Student: What surface does this nanobody cover on its target, a bacterial KANL3/Tex30 alpha/beta hydrolase-like domain-containing protein?

Target sequence: MGKARKVRDEVLLALETPVLFVQGTRDRLCPLETLGEVRARMSAPNELFVVETGDHSLQVTKTHTKQTGVTQAESDAAVLAAIEAFLAQAAE

Starting nanobody: QVQLQESGGGLVQAGGSLRLSCAASGRTSSIGFVGWFRQAPGKEREFVATIDWSTGKAYYTDSVKGRFTISRDNAKNTVYLQMNSLKPDDTAVYYCAALPRNYWLSANPERYAYWGQGTQVTVSS

Predicted complex (target, then binder):
Amino acid sequence: MGKARKVRDEVLLALETPVLFVQGTRDRLCPLETLGEVRARMSAPNELFVVETGDHSLQVTKTHTKQTGVTQAESDAAVLAAIEAFLAQAAE
Amino acid sequence: QVQLQESGGGLVQAGGSLRLSCAASGRTSSIGFVGWFRQAPGKEREFVATIDWSTGKAYYTDSVKGRFTISRDNAKNTVYLQMNSLKPDDTAVYYCAALPRNYWLSANPERYAYWGQGTQVTVSS
Repeated sequence: MGKARKVRDEVLLALETPVLFVQGTRDRLCPLETLGEVRARMSAPNELFVVETGDHSLQVTKTHTKQTGVTQAESDAAVLAAIEAFLAQAAE
Repeated sequence: QVQLQESGGGLVQAGGSLRLSCAASGRTSSIGFVGWFRQAPGKEREFVATIDWSTGKAYYTDSVKGRFTISRDNAKNTVYLQMNSLKPDDTAVYYCAALPRNYWLSANPERYAYWGQGTQVTVSS
């Protein structure tokens, strides 16, 4: 885990093109706090879209669905919309 | 910065109705969702309902579905919560809250960057 993180961080720090991160709050492989530290060090423009209760595959919990009424399909659509908005902004 | 100001709280008998308003001002282009949490005495804030700022799609917690309706007035940057068939269990301070555009919908109050001051709703039995 730490070795894979170090290699990933080195690649991210070398990037120069704009990056959109789409990150679930239940992703054990890349905690949001750790990602924030890397993003602050990157020279590339970058943005973050956060999927509450999303795991590594951006699957949300049943509890989240019950609490909010949001379906998995709606969550997936929101991720796609965030990507579309990012691409439109970057084209400017 | 976004500023949120609630209004419309009060005392009502069980079975009655109230309409809450939340006026947003400031950098409203940074908003993804505006919605409502509520907090009863001795309990944590709980998600009630929210509306997608751009699409107008509404989302509700199970206990208020069919009784509460959230809507947005595009011209006034104001969100409304119409509360019908009120029950004593709905008694709480209702808080308007805004979630930034970079967050997908969340029931976790810690994700919310902007909060109103709260408005008391009391439902008598």

Tutor: It covers a strand from Leu48 to Val51, loop residues Thr25, Glu52 and Val70, and helical residues His64, Gln67, Thr68, Glu74, Ser75 and Ala78. Numbering is sequential along each chain, without an antibody scheme. All structures and binding outcomes here are computed, not measured.

Student: What happens with the CDR3 mutations Arg101Phe and Asn102Ile? Arg101 grazes target Phe49, while Asn102 hydrogen-bonds to the Leu48 backbone and pairs backbone to backbone with Val50.

Tutor: The variant is predicted to bind far worse, with no reliable placement. Isoleucine cannot form side-chain hydrogen bonds, which may matter, but either mutation could be responsible.

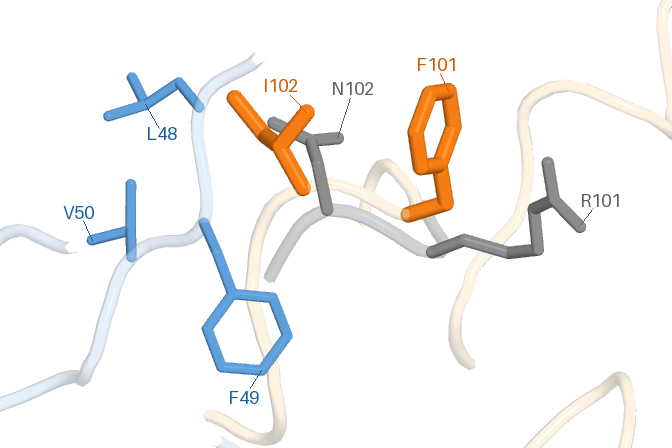
Asn102Ile and Arg101Phe near target Leu48, Phe49 and Val50, with old side chains gray, new ones orange and target residues blue. These views use one predicted model apiece and draw its polar contacts as dashes; the text follows the consensus of the predictions, so the two can differ.

Student: And Asn102Glu alone, at that same strand contact?

Tutor: It is a better predicted binder and becomes the incumbent, the best design so far. Glu102 keeps the Val50 pairing and lies against Leu48 and Val50, while binder Leu105 settles against His64. The longer side chain may cover the strand better, enough to offset losing binder Lys57's salt bridge to Glu74 and the framework's hydrogen bonds to Gln67 and Thr68.

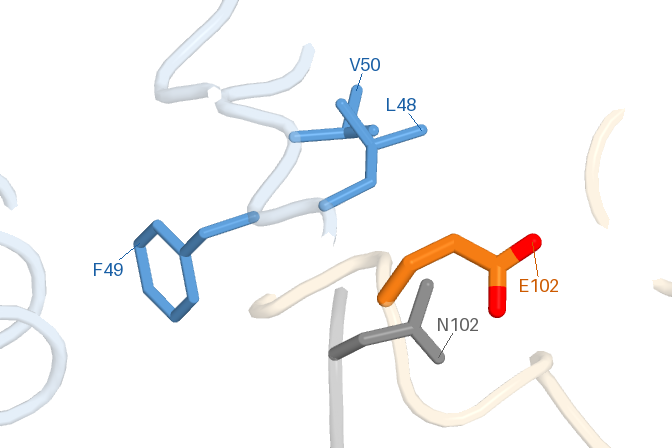
Asn102Glu beside target Leu48, Phe49 and Val50.

Student: What about Glu102Ile with Tyr103Met? Both old residues rest on target Val50.

Tutor: That pair badly underperforms in silico and has no dependable pose. Losing a polar group or an aromatic ring beside the strand could explain it.

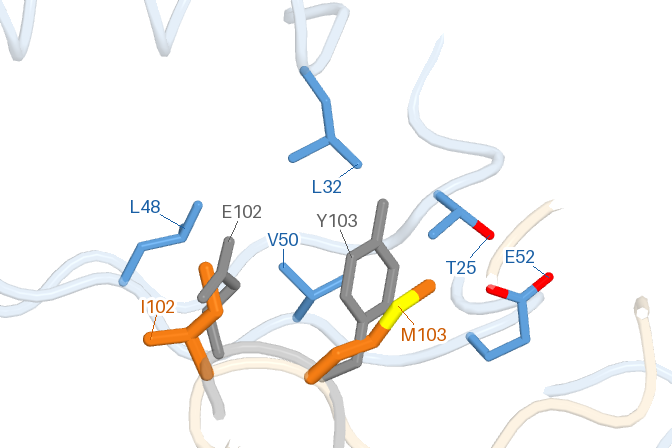
Glu102Ile and Tyr103Met with target Thr25, Leu32, Leu48, Val50 and Glu52.

Student: Suppose Tyr103Met comes with Tyr59Thr and Trp104Phe. Tyr59, in CDR2, touches target Val70. Trp104 pairs with the Val50 backbone and contacts Phe49, Val70, Glu74, Ser75 and Ala78.

Tutor: This is a much poorer predicted binder, with no settled position. Tyr103Met is a recurring suspect, though shrinking the other aromatics may contribute.

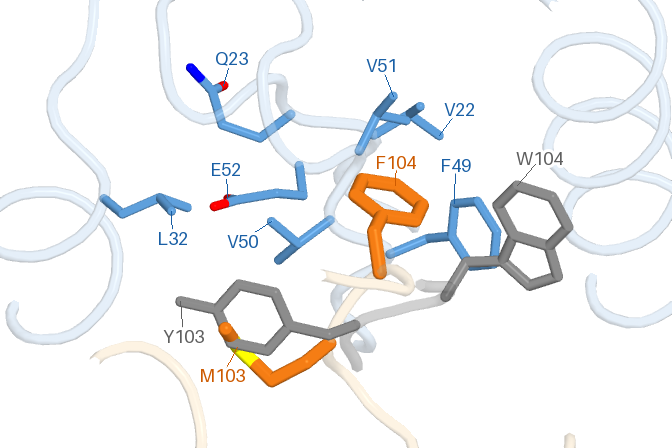
Trp104Phe and Tyr103Met, laid onto the earlier design's pose, around target Phe49, Val50, Val51 and Glu52.

Student: How do Glu102Leu, Trp104Tyr and Arg111Glu fare? Besides the strand contacts, they alter CDR3's Arg111, which touches target Thr25 and forms a salt bridge with Glu52.

Tutor: Together they are predicted to be very harmful, and the binding mode is unresolved. A negative charge facing Glu52 could repel it, although the charge reversal is not isolated.

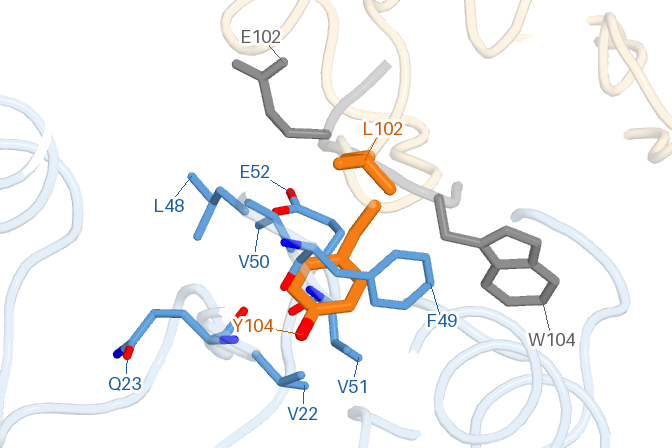
Trp104Tyr and Glu102Leu, laid onto the earlier design's pose, around target Leu48, Phe49, Val50 and Val51.

Student: Take Glu102Thr with Trp104Phe, changing both residues that pair with target Val50.

Tutor: They are predicted to be harmless, about level with the incumbent, which stays. Phe104 reproduces tryptophan's contacts, and Thr102 keeps only the backbone pairing. The Lys57 bridge and framework hydrogen bonds return, while Leu105 leaves His64 and Arg111 leaves Thr25. Tryptophan itself appears dispensable.

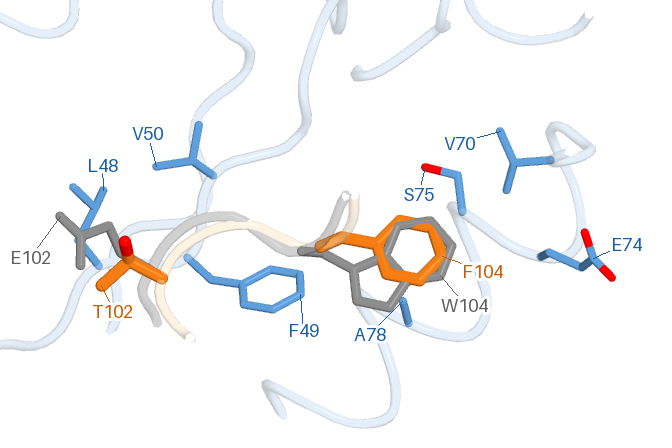
Trp104Phe and Glu102Thr with target Leu48 to Val50, Val70, Glu74, Ser75 and Ala78.

Student: What of Tyr103Trp, Trp104Tyr and Arg111Pro, at the contacts with the target's strand, helix and Glu52?

Tutor: Predicted binding falls sharply, leaving no credible pose. Proline removes the positive charge and restricts the backbone, but the aromatic swaps might also fit poorly.

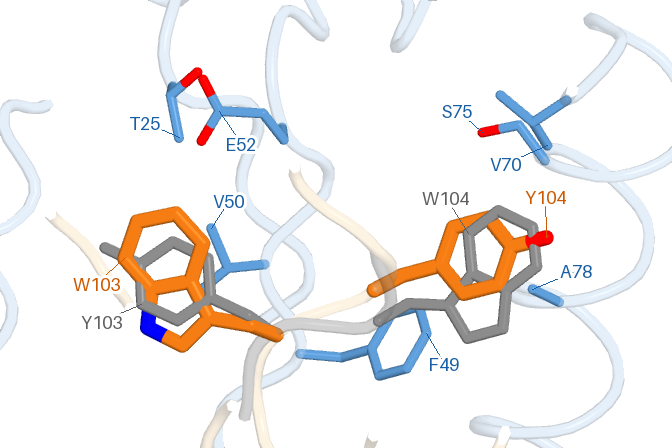
Trp104Tyr and Tyr103Trp amid target Thr25, Phe49, Val50, Glu52, Val70, Ser75 and Ala78.

Student: And Leu105Phe with Asn108Tyr? Leu105 nestles against target His64, Thr68 and Val70, whereas Asn108 only brushes Glu52.

Tutor: The variant is predicted to bind much worse and cannot be placed reliably. A rigid ring may crowd leucine's niche, though Tyr108 adds bulk too.

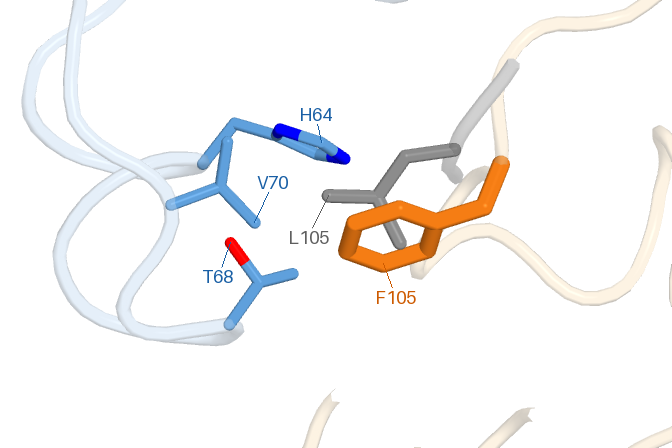
Leu105Phe beside target His64, Thr68 and Val70.

Student: Consider Glu102Trp, Ser106Arg and Arg111Leu. Glu102 lies along the target strand, Ser106 hydrogen-bonds to Glu52, and Arg111 pairs with its charge.

Tutor: It underperforms heavily in silico, with its placement uncertain. Arginine at 106 apparently cannot compensate for everything else that changes.

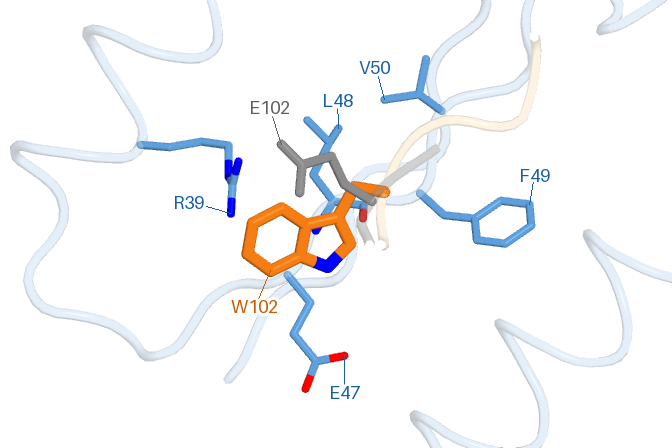
Glu102Trp, laid onto the earlier design's pose, near target Arg39 and Glu47 to Val50.

Student: What if those same contacts get Glu102Trp, Ser106Ile and Arg111Val?

Tutor: That too is a far poorer predicted binder without a defined pose. Hydrophobic side chains would deprive target Glu52 of its polar partners, and Trp102 may be too large.

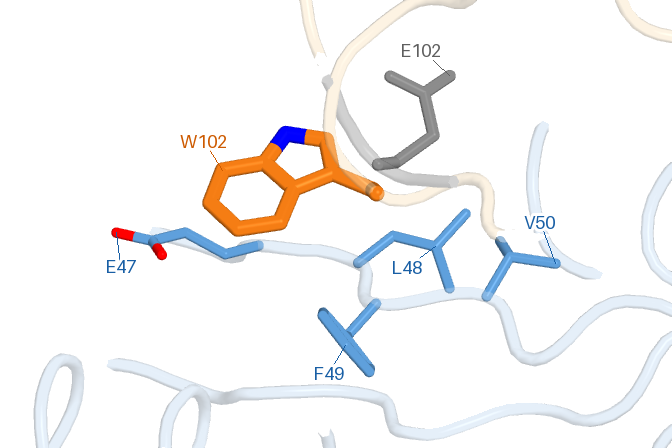
Glu102Trp, laid onto the earlier design's pose, beside target Glu47, Leu48, Phe49 and Val50.

Student: How about Tyr59Ile and Arg111Tyr, replacing the contact with target Val70 and those with Thr25 and Glu52?

Tutor: The prediction is much worse, and no trustworthy complex emerges. Tyrosine cannot form a salt bridge, a plausible cause, though Ile59 may share the blame.

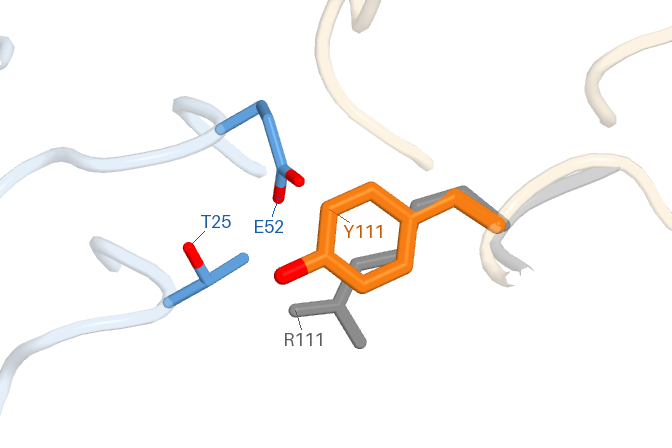
Arg111Tyr, laid onto the earlier design's pose, near target Thr25 and Glu52.

Student: What does Tyr103Trp do alone, where tyrosine rests on target Val50?

Tutor: It is predicted to be severely harmful, leaving the pose uncertain. Here a single mutation is responsible. Since methionine also appears only in much poorer variants, the site may need tyrosine's particular shape or hydroxyl.

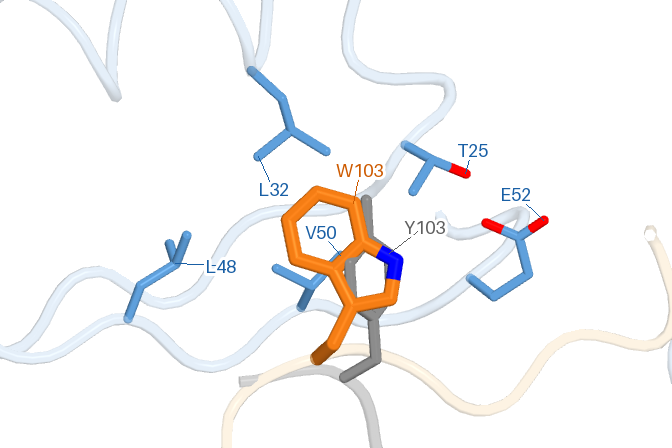
Tyr103Trp, laid onto the earlier design's pose, among target Thr25, Leu32, Leu48, Val50 and Glu52.

Student: And Tyr59Phe with Trp104Thr? Tyr59 touches target Val70, and Trp104 reaches from the strand to the helix around Ser75.

Tutor: This variant outperforms the incumbent in silico and replaces it. Thr104 gives up the helix but touches Phe49 and Val51, keeps the Val50 pairing and hydrogen-bonds to the Glu52 backbone. Phe59 contacts Val70 and Glu74, and the Lys57 bridge returns, as do hydrogen bonds to the Gln67 backbone and His64. A closer polar fit to the strand may outweigh the lost bulk, though neither mutation is isolated.

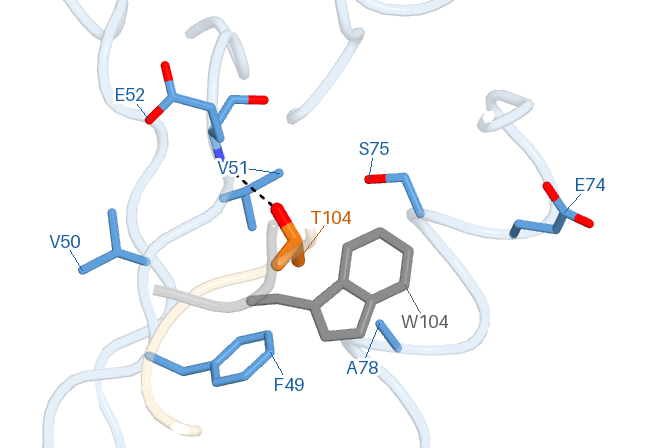
Trp104Thr with target Phe49 to Glu52, Glu74, Ser75 and Ala78.

Student: From there, what about Val34Met, Phe59Val and Ala107Ile? Val34, in CDR1, has no persistent target contact, Phe59 touches Val70 and Glu74, and Ala107 touches Gln67.

Tutor: The set is predicted to be helpful and is carried forward. Val59 shifts to Thr68, Leu105 gains contact with Val70, and Ile107 stays on Gln67. Met34 still has no steady partner, and the hydrogen bonds to Gln67 and His64 disappear. Branched side chains may fit this helix more snugly, but the credit cannot be divided.

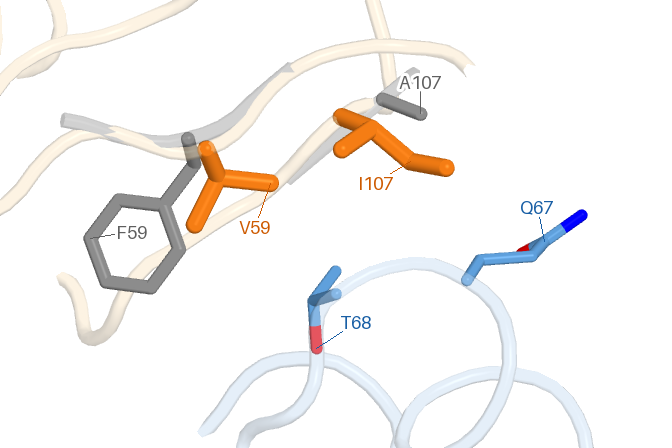
Phe59Val and Ala107Ile near target Gln67 and Thr68, with the old binder laid onto the new pose.

Student: What comes of Asp52Tyr, Pro100Ser and Glu102Asn? Binder Asp52 and Pro100 make no lasting target contact, while Glu102 touches Leu48 and pairs with Val50.

Tutor: The variant is predicted to bind better and becomes the incumbent. Binder Tyr52 only skims Val70, Ser100 has no steady contact, and Asn102 keeps just the backbone pairing. These contacts do not explain the gain. Removing proline might let CDR3 settle differently.

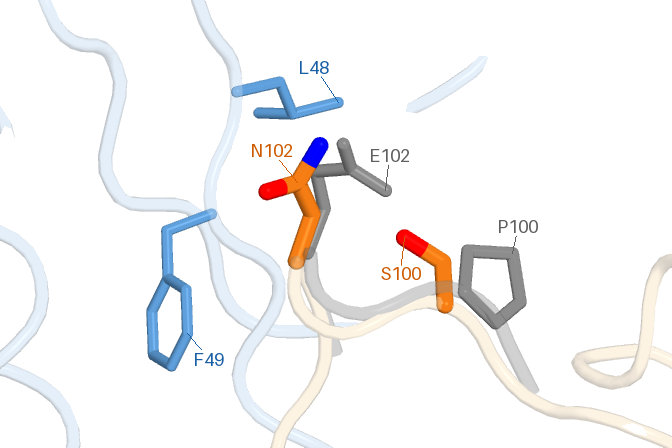
Glu102Asn and Pro100Ser near target Leu48 and Phe49.

Student: And Thr104Asp with Ser106Asn? Thr104 touches target Phe49 and Val51 and bonds to the strand's backbone and that of Glu52, while Ser106 leans on Glu52.

Tutor: Predicted binding drops steeply, with no convincing pose, so the incumbent stays. Aspartate would put a negative charge beside hydrophobic residues and Glu52, although Asn106 could also interfere.

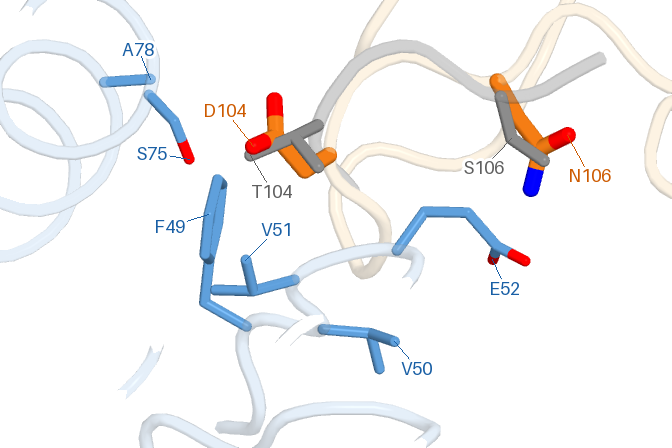
Thr104Asp and Ser106Asn with target Phe49 to Glu52, Ser75 and Ala78.

Student: Which design is best overall?

Tutor: The incumbent carrying Val34Met, Asp52Tyr, Tyr59Val, Pro100Ser, Trp104Thr and Ala107Ile, with position 102 back at asparagine. It is a far better predicted binder than the start, and its interface is modelled with confidence.

Final sequence: QVQLQESGGGLVQAGGSLRLSCAASGRTSSIGFMGWFRQAPGKEREFVATIYWSTGKAVYTDSVKGRFTISRDNAKNTVYLQMNSLKPDDTAVYYCAALSRNYTLSINPERYAYWGQGTQVTVSS

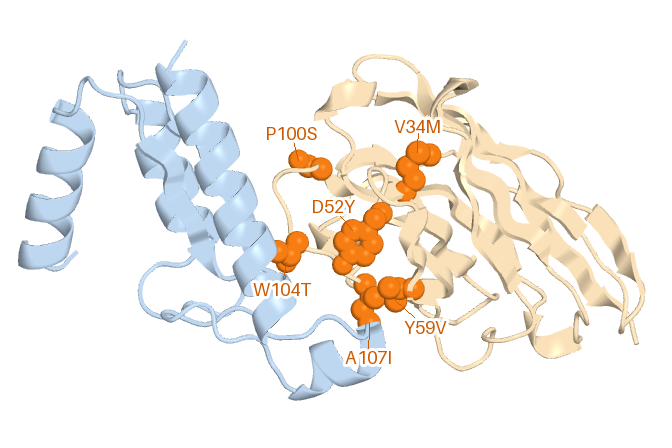
The whole final complex, with the target pale blue, the binder pale orange and side chains that differ from the start as orange spheres.

Student: So what does this target want from a binder?

Tutor: The predictions favor a CDR3 whose backbone pairs with target Val50 through binder positions 102 and 104. Position 102 accepts polar asparagine, glutamate or threonine, and 103 favors tyrosine. Position 104 accommodates tryptophan or phenylalanine, but the best design uses threonine, which also bonds to the Glu52 backbone.

On the target's acidic residues, the favored arrangement is small Ser106 and positive Arg111 at Glu52, with Lys57 at Glu74. Aliphatic Val59, Leu105 and Ile107 cover the patch formed by Gln67, Thr68 and Val70.

The clearest thing to avoid is tryptophan at 103. Hydrophobic residues at 102, methionine at 103, tyrosine or aspartate at 104, phenylalanine at 105, larger residues at 106 and any replacement of Arg111 are also suspect, though that evidence comes only from combined mutations.